# Point mutations in a nanobody against an ankyrin repeat protein

The target was an ankyrin repeat family protein from Amygdaloideae.

Target sequence: MATDLEDEHIVEELVQLMSEEDLELKDNEGWTALALAAQRGNIKMVECMVRKSKKILSIPTEEENMTPILHASINEHWDVVDYLYSVTPLQDLMPEKGPYGATLLRNFIIGMKFGSLPSKI

Starting nanobody, numbered sequentially along the chain: QVQLVESGGGLVQAGGSLRLSCGASGTTRNIYTRGWYRQASGKQRELVASINSFGQLKYADSVKGRFTISRDNAKNTVYLQMNSLKPEDTAVYYCKANQVIRDRRLKYWGQGTQVTVSS

Backbone model:
């Protein structure tokens, strides 16, 4: 495993080489690269990927049916949650949209970021 | 380090009902989804029903309207209520849990419980 600084630099370079379509691909377990980065709390990787593609914000993992912001929230990566909330289209945050409207609000209340989510709705 | 234990299987007449239970123990944090799968003799294992940590449900088309998945978080248990059973529902039923800890995506299976539906 590379050192933290080399690992971060190498990862950023690999994301730069990936097409938007590459970022939409799911691995053998149904996860996108963004979902993995969000679950791990890797804010720099998350930012790099989202700068390249906005579509990946709404791609849920297959078995879990969870978008990247939900993966970050269940793992209490509040910096990633805040970032993803700021860049996620409002319609993907609405309660009527799949698994994460009301559930995301519940997780924000638990994470004490209450003001961020309601201001966008 | 998650252990899953199924119960509630057995022999039942067509049109009858059974309720399966799957208790989870061990290090159960970060379990993102729980589900029931079944495998009939000579066939591949297939999803029957699942529930994620946010309460979203999935059902196989063949069981919709007849089967209901639910959970009791206090008991760390997931249930499958199976109504209007048909001989084609005969299978070994397995519960599954998906856990993600850091960089490892872990999957746990119960040992299975036999459901046999007689005509």
């Amino acid at each position: 495993m590379a050192t933290d600084l080399e690992d971060e630099h190498i990862v950023e370079e690999l994301v730069q080489l990936m097409s938007e379509e590459d970022l939409e691909l799911k691995d053998n377990e149904g996860w996108t690269a963004l979902a993995l980065a969000a679950q791990r709390g890797n804010i720099k990787m998350v930012e790099c990927m989202v700068r390249k593609s906005k579509k990946i914000l709404s791609i849920p993992t297959e078995e879990e049916n969870m978008t990247p912001i939900l993966h970050a929230s269940i793992n209490e990566h509040w910096d990633v949650v805040d970032y993803l909330y700021s860049v996620t289209p409002l319609q993907d945050l609405m309660p009527e949209k799949g698994p994460y409207g009301a559930t995301l609000l519940r997780n924000f209340i638990i994470g004490m970021k209450f003001g961020s989510l309601p201001s966008k709705i | 380090q998650v252990q899953l234990v199924e119960s509630g299987g057995g022999l039942v007449q067509a049109g009858g009902s059974l309720r399966l239970s799957c208790g989870a123990s061990g290090t159960t944090r970060n379990i993102y989804t729980r589900g029931w799968y079944r495998q009939a003799s000579g066939k591949q294992r297939e999803l029957v029903a699942s529930i994620n940590s946010f309460g979203q449900l999935k059902y196989a088309d063949s069981v919709k309207g007849r089967f209901t998945i639910s959970r009791d978080n206090a008991k760390n248990t997931v249930y499958l209520q199976m109504n209007s059973l048909k001989p084609e529902d005969t299978a070994v039923y397995y519960c599954k849990a998906n856990q993600v800890i850091r960089d490892r995506r872990l999957k746990y299976w119960g040992q299975g419980t036999q459901v046999t539906v007689s005509s």

Every structure here was modeled and every statement about binding is a prediction from the modeled interface, not a measurement.

## R105→W

The mutation R105→W, in CDR3 of the nanobody, made predicted affinity far lower. In the starting design, which remained the template, arginine formed salt bridges with target D27 and E29 and lay against E29, W31 and L36. The mutant could not be placed reliably, perhaps because tryptophan is bulky and offers those acids no charge.

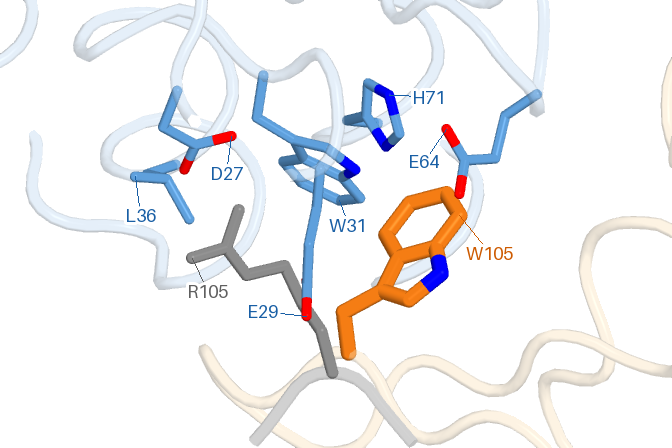
R105→W laid onto the template's pose near target D27, E29, W31 and L36, with the old side chain gray, the new one orange and target residues blue. In every panel, a dashed line is a polar contact in that particular model; the text counts only contacts that most of the models share.

## D103→S

Predicted affinity was essentially unchanged by D103→S in CDR3, and the template kept aspartate. A salt bridge with target R40 gave way to simple contact between serine and R40, suggesting that this charge pair contributed little.

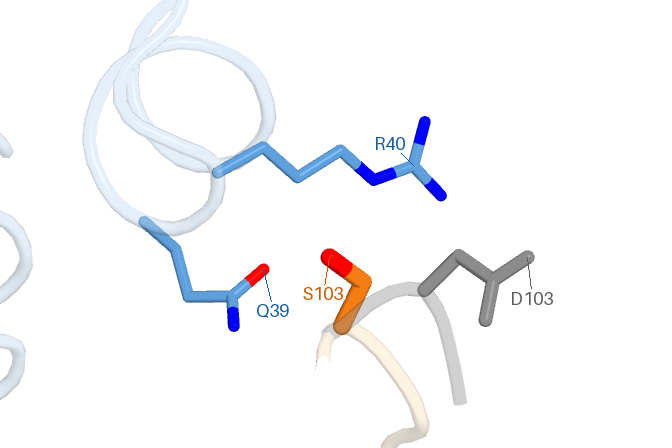
D103→S with target Q39 and R40.

## R102→H

The neighboring CDR3 mutation, R102→H, also left predicted affinity about level and was not kept. Arginine had only grazed target Q39 and R40. The mutant hydrogen-bonded to Q39 through its backbone, to no evident benefit.

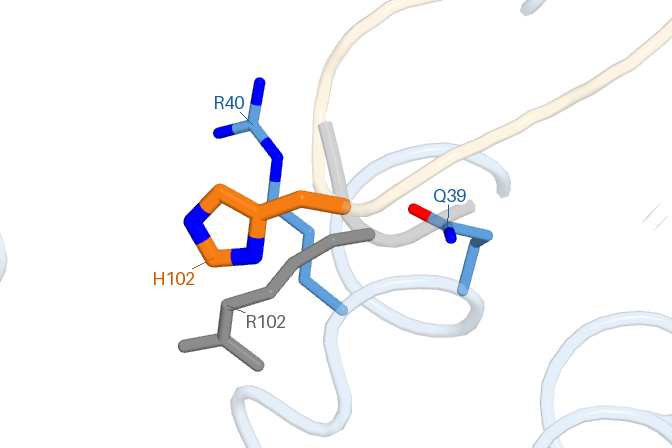
R102→H with target Q39 and R40.

## K96→D

With K96→D in CDR3, predicted affinity fell sharply, and lysine stayed. It had formed a salt bridge with target E63, in the acidic E62–E64 loop. The mutant had no dependable binding geometry, plausibly because the charge reversal turned attraction into repulsion.

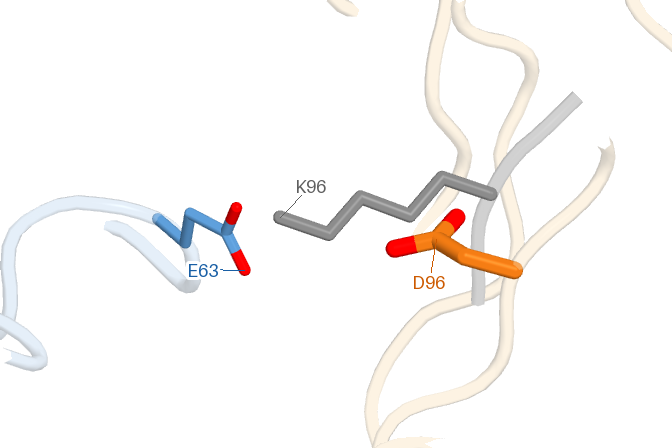
K96→D with target E63.

## Q56→I

Q56→I in CDR2 gave higher predicted affinity, and this mutant became the template. Glutamine had rested against target P99, whereas isoleucine leaned on E96, probably on the nonpolar stem of that side chain. Nanobody N52 gained a hydrogen bond to the backbone of target N65, while K58 lost one to the backbone of E62. The benefit may therefore have come from both closer packing and a small resettling of CDR2.

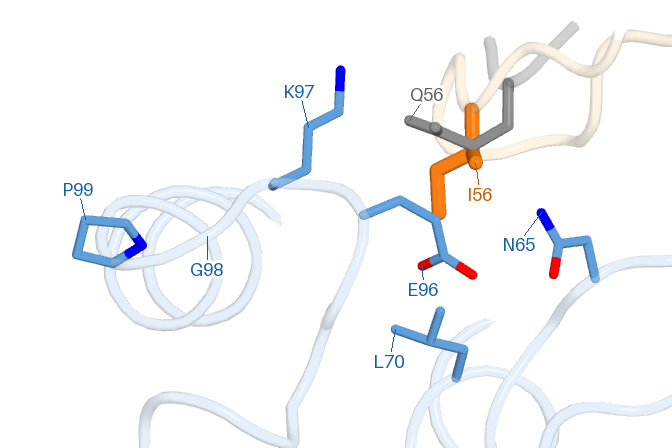
Q56→I with target N65, L70, E96 and P99.

## K107→Y

Predicted affinity was lower for the CDR3 mutant K107→Y, which was set aside. Lysine had formed a salt bridge with target E63, while tyrosine touched and hydrogen-bonded to E29. Nanobody F54 also lost contact with target I74. Among these acidic loops, a neutral hydrogen bond seemed a poor substitute for a positive charge.

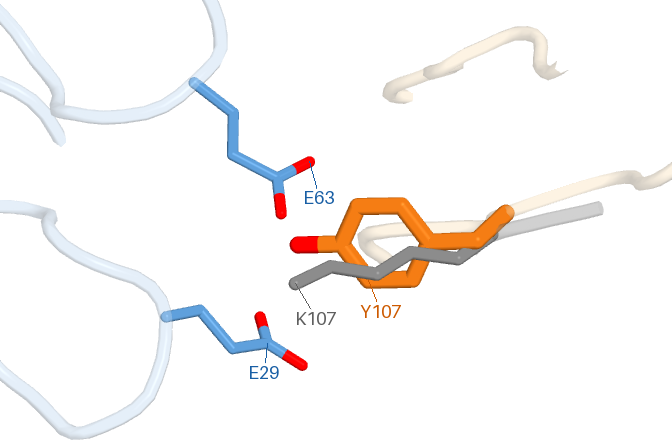
K107→Y with target E29 and E63.

## D103→G

D103→G lowered predicted affinity, leaving the template as it was. The salt bridge with target R40 was replaced by a backbone hydrogen bond to Q39, and nanobody Y37 gained a hydrogen bond to target E63. Since serine had been tolerated, the missing charge was an unlikely explanation. Glycine may instead have made CDR3 too flexible, or left nothing to rest against R40.

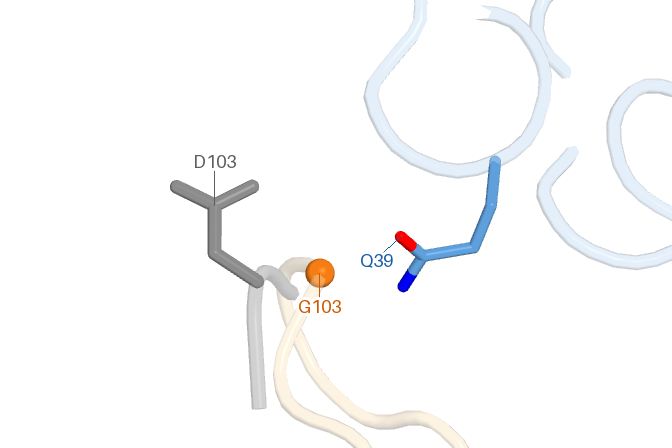
D103→G near target Q39, with the old binder laid onto the new pose.

## D103→L

For D103→L, predicted affinity stayed close to the template's, and the mutation was not adopted. Leucine lay against target R40 in place of the salt bridge, and nanobody K58 regained its bond to the backbone of target E62. The position apparently benefited from having a side chain but was flexible about its chemistry.

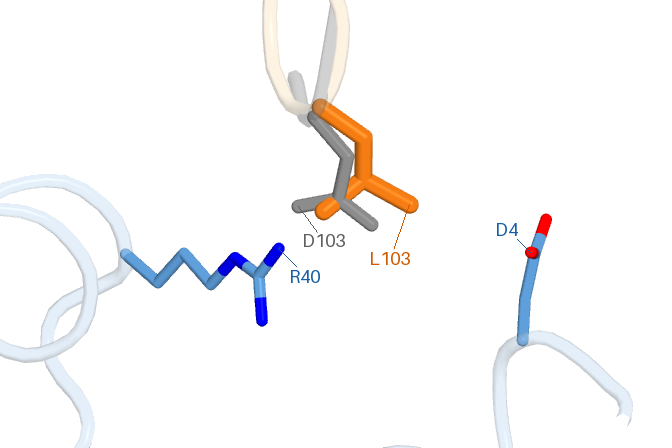
D103→L with target D4 and R40.

## F54→L

A large drop in predicted affinity followed F54→L in CDR2, so phenylalanine was retained. Its ring had sat in a hydrophobic patch formed by target M66, L70, I74, M94 and F108. Leucine still reached L70, M94 and F108 but lost M66 and I74. Being nonpolar was apparently not enough, and the patch seemed to need the breadth of the ring.

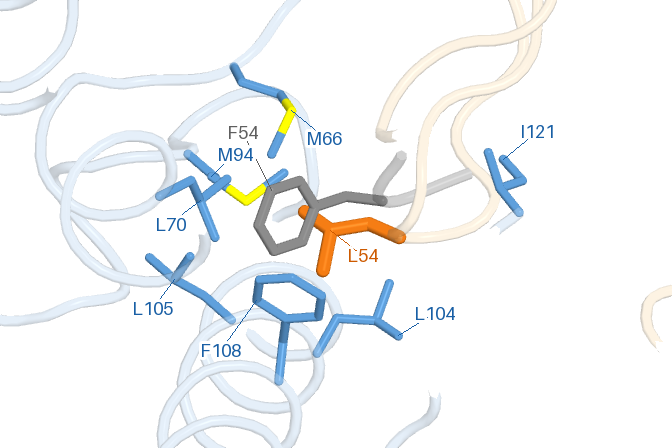
F54→L with target M66, L70, M94 and F108.

## S50→R

The CDR2 mutant S50→R had lower predicted affinity and was dropped. Serine had scarcely reached target E63. Arginine pressed against it and hydrogen-bonded to its backbone, but formed no salt bridge, and target E64 lost its contact with nanobody T33 and its hydrogen bond with N98. The long side chain probably disturbed the fit of the acidic loop, despite its complementary charge.

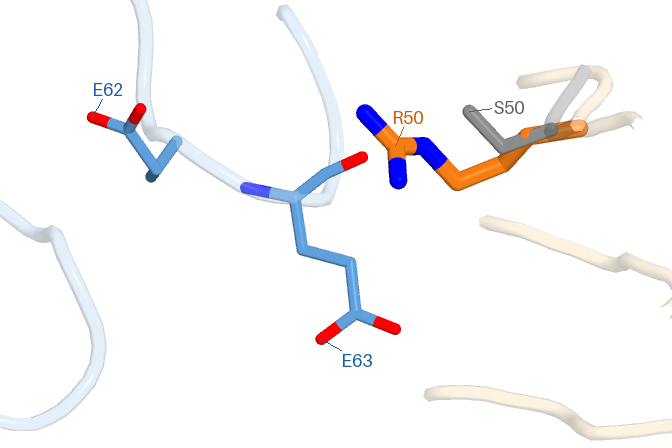
S50→R with target E62 and E63.

## R105→K

Predicted affinity was much lower with R105→K, and arginine stayed in the template. Lysine kept the salt bridge with target E29 and the contact with W31, but lost D27 and L36. Nanobody N98 and D103 also lost their bonds to target E64 and R40, respectively, although K58 regained the E62 backbone. Charge alone did not appear to suffice: arginine's broad, flat guanidinium group can span neighboring acids in a way that lysine's amine cannot.

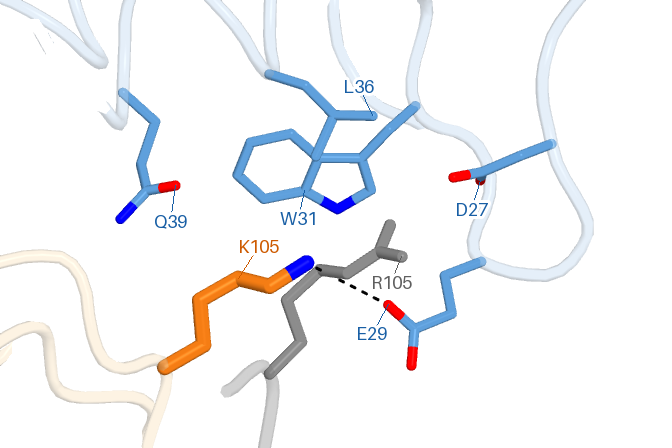
R105→K with target D27, E29, W31 and L36.

## R105→N

R105→N likewise reduced predicted affinity steeply and was discarded. Modeling gave no trustworthy placement for the mutant. Asparagine is short and neutral, so it presumably could neither pair with target D27 and E29 nor cover W31 and L36 as arginine had.

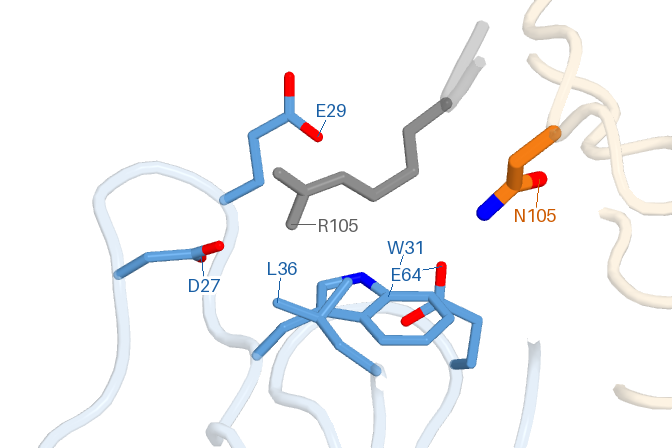
R105→N with target D27, E29, W31 and L36.

## G55→R

Predicted affinity hardly moved with G55→R in CDR2, and the template kept glycine. Slight contact with target K97 became a hydrogen bond from the nanobody backbone, while D103 lost its salt bridge with target R40. The new side chain seemed to be accommodated without finding a useful partner.

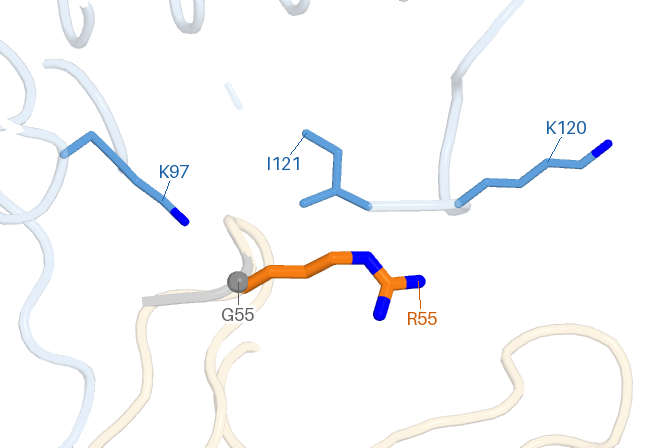
G55→R with target K97, K120 and I121.

## I56→V

I56→V left predicted affinity far lower, so isoleucine stayed. Valine, shorter by one carbon, contacted target P99 and Y100 instead of E96. Glutamine had also rested on P99, which suggests that reaching E96 was part of isoleucine's advantage. The contacts did not fully explain so large a loss.

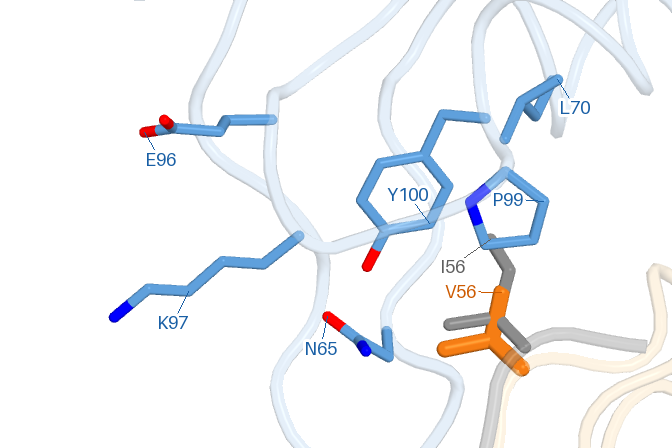
I56→V with target E96, P99 and Y100.

## R105→I

The mutant R105→I had far lower predicted affinity and was not carried forward. Its position on the target was too uncertain to interpret. Isoleucine could in principle lie against target W31 and L36, but it lacks arginine's reach and any means of pairing with D27 or E29.

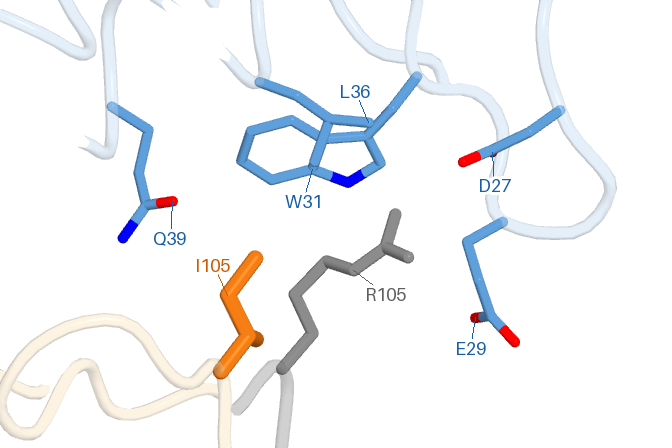
R105→I with target D27, E29, W31 and L36.

## S53→N

With S53→N in CDR2, predicted affinity declined, and serine was kept. Asparagine made fuller contact with target I74, which serine had only brushed, but the interface rearranged. Nanobody Y32, Y37 and K58 gained hydrogen bonds to the E62–E64 loop, while Y32 lost its bond to target N75, N52 lost the N65 backbone and V100 left W31. The larger residue may have nudged the nanobody into a poorer fit, though no single contact explained the result.

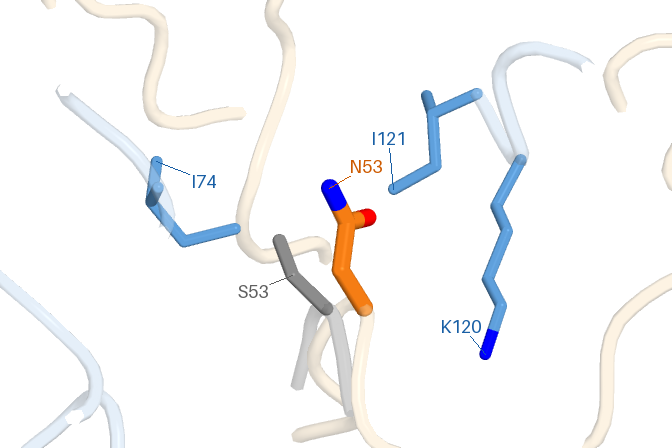
S53→N with target I74, K120 and I121.

## T33→G

T33→G in CDR1 sent predicted affinity far below the template's and was rejected. Threonine had rested against target E64, and the mutant had no reliable bound arrangement. Removing the side chain may have left a gap beside the acidic loop or loosened CDR1.

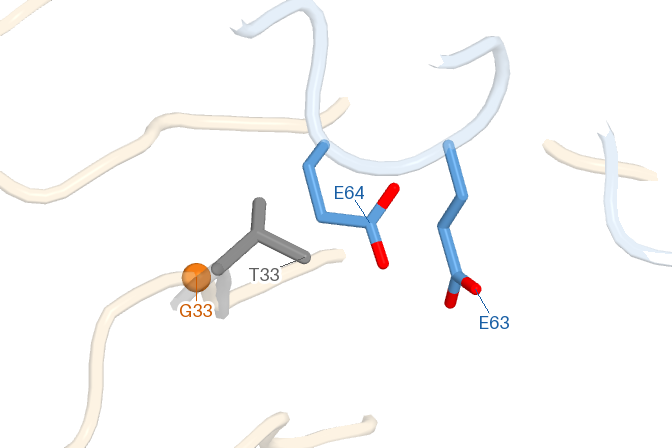
T33→G with target E63 and E64.

## T33→F

Predicted affinity was higher with T33→F, and this mutant became the template. Phenylalanine covered target E63 as well as E64. Nanobody Y32 and Y37 gained hydrogen bonds to E64 and E63, respectively, and F54 reached target L105. In exchange, Y32 let go of target H71 and N75, and N52 lost the N65 backbone. Read alongside glycine, the result suggested that this position rewarded bulk, with a ring able to lie along the nonpolar stems of the glutamates.

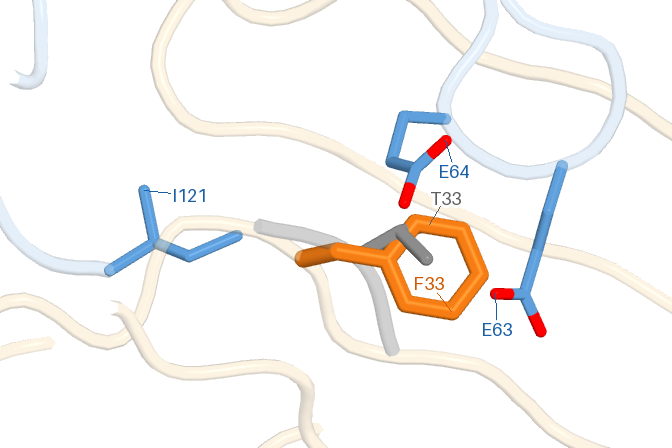
T33→F with target E63, E64 and I121.

## R105→L

R105→L gave lower predicted affinity, and arginine was retained. In this template it formed a salt bridge with target E29 and touched W31 and Q39, although it sat near the like-charged R40. Leucine preserved the W31 and Q39 contacts but not the salt bridge, and nanobody F54 lost target L105. Pairing with E29 seemed to be worth more than relief from R40. The loss was milder than for the other substitutions here, but the template differed too.

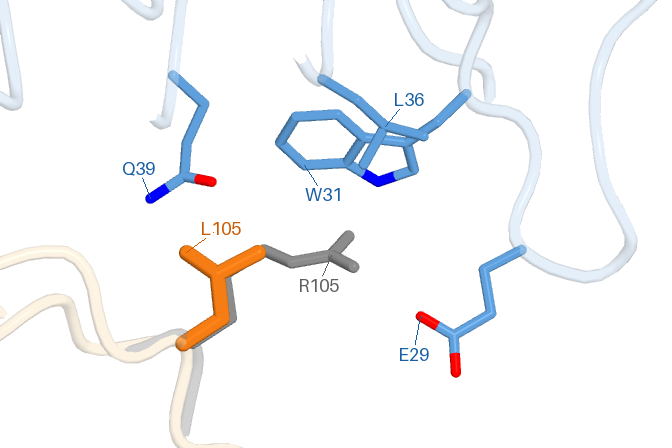
R105→L with target E29, W31, L36 and Q39.

## The resulting design

The best design carried Q56→I and T33→F. Its predicted affinity was far higher than that of the starting nanobody, and its modeled interface was moderately confident.

Final sequence: QVQLVESGGGLVQAGGSLRLSCGASGTTRNIYFRGWYRQASGKQRELVASINSFGILKYADSVKGRFTISRDNAKNTVYLQMNSLKPEDTAVYYCKANQVIRDRRLKYWGQGTQVTVSS

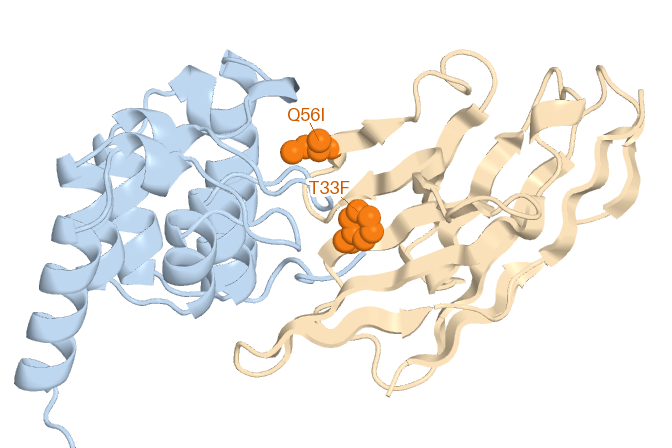
The whole final complex, with the target pale blue, the nanobody pale orange and the T33→F and Q56→I side chains as orange spheres.

## What the predictions favored on this target

At the target's hydrophobic patch, the predictions favored a broad aromatic side chain at nanobody position 54, where phenylalanine ended up against M66, L70, I74, L105 and F108. Nearby, they favored isoleucine at 56, which in the final model touched target N65, M94 and E96. Trimming either residue, to leucine or valine respectively, was costly.

At the target's acidic loops, they favored positive charge in CDR3: K96 opposite E63, K107 within reach of E63 or E29, and R105 pairing with E29 while lying against W31. No replacement tried for R105 matched it, not even lysine. The E63–E64 stretch also rewarded shape, with phenylalanine at nanobody position 33 covering it and Y32, Y37, N52 and N98 supplying hydrogen bonds.

Nanobody positions 55, 102 and 103 tolerated some substitutions but offered no gain. The predictions argued against an acid at 96, glycine at 33 or 103, and enlarging the serines at 50 and 53 to arginine and asparagine, where a new local contact came at the expense of established ones.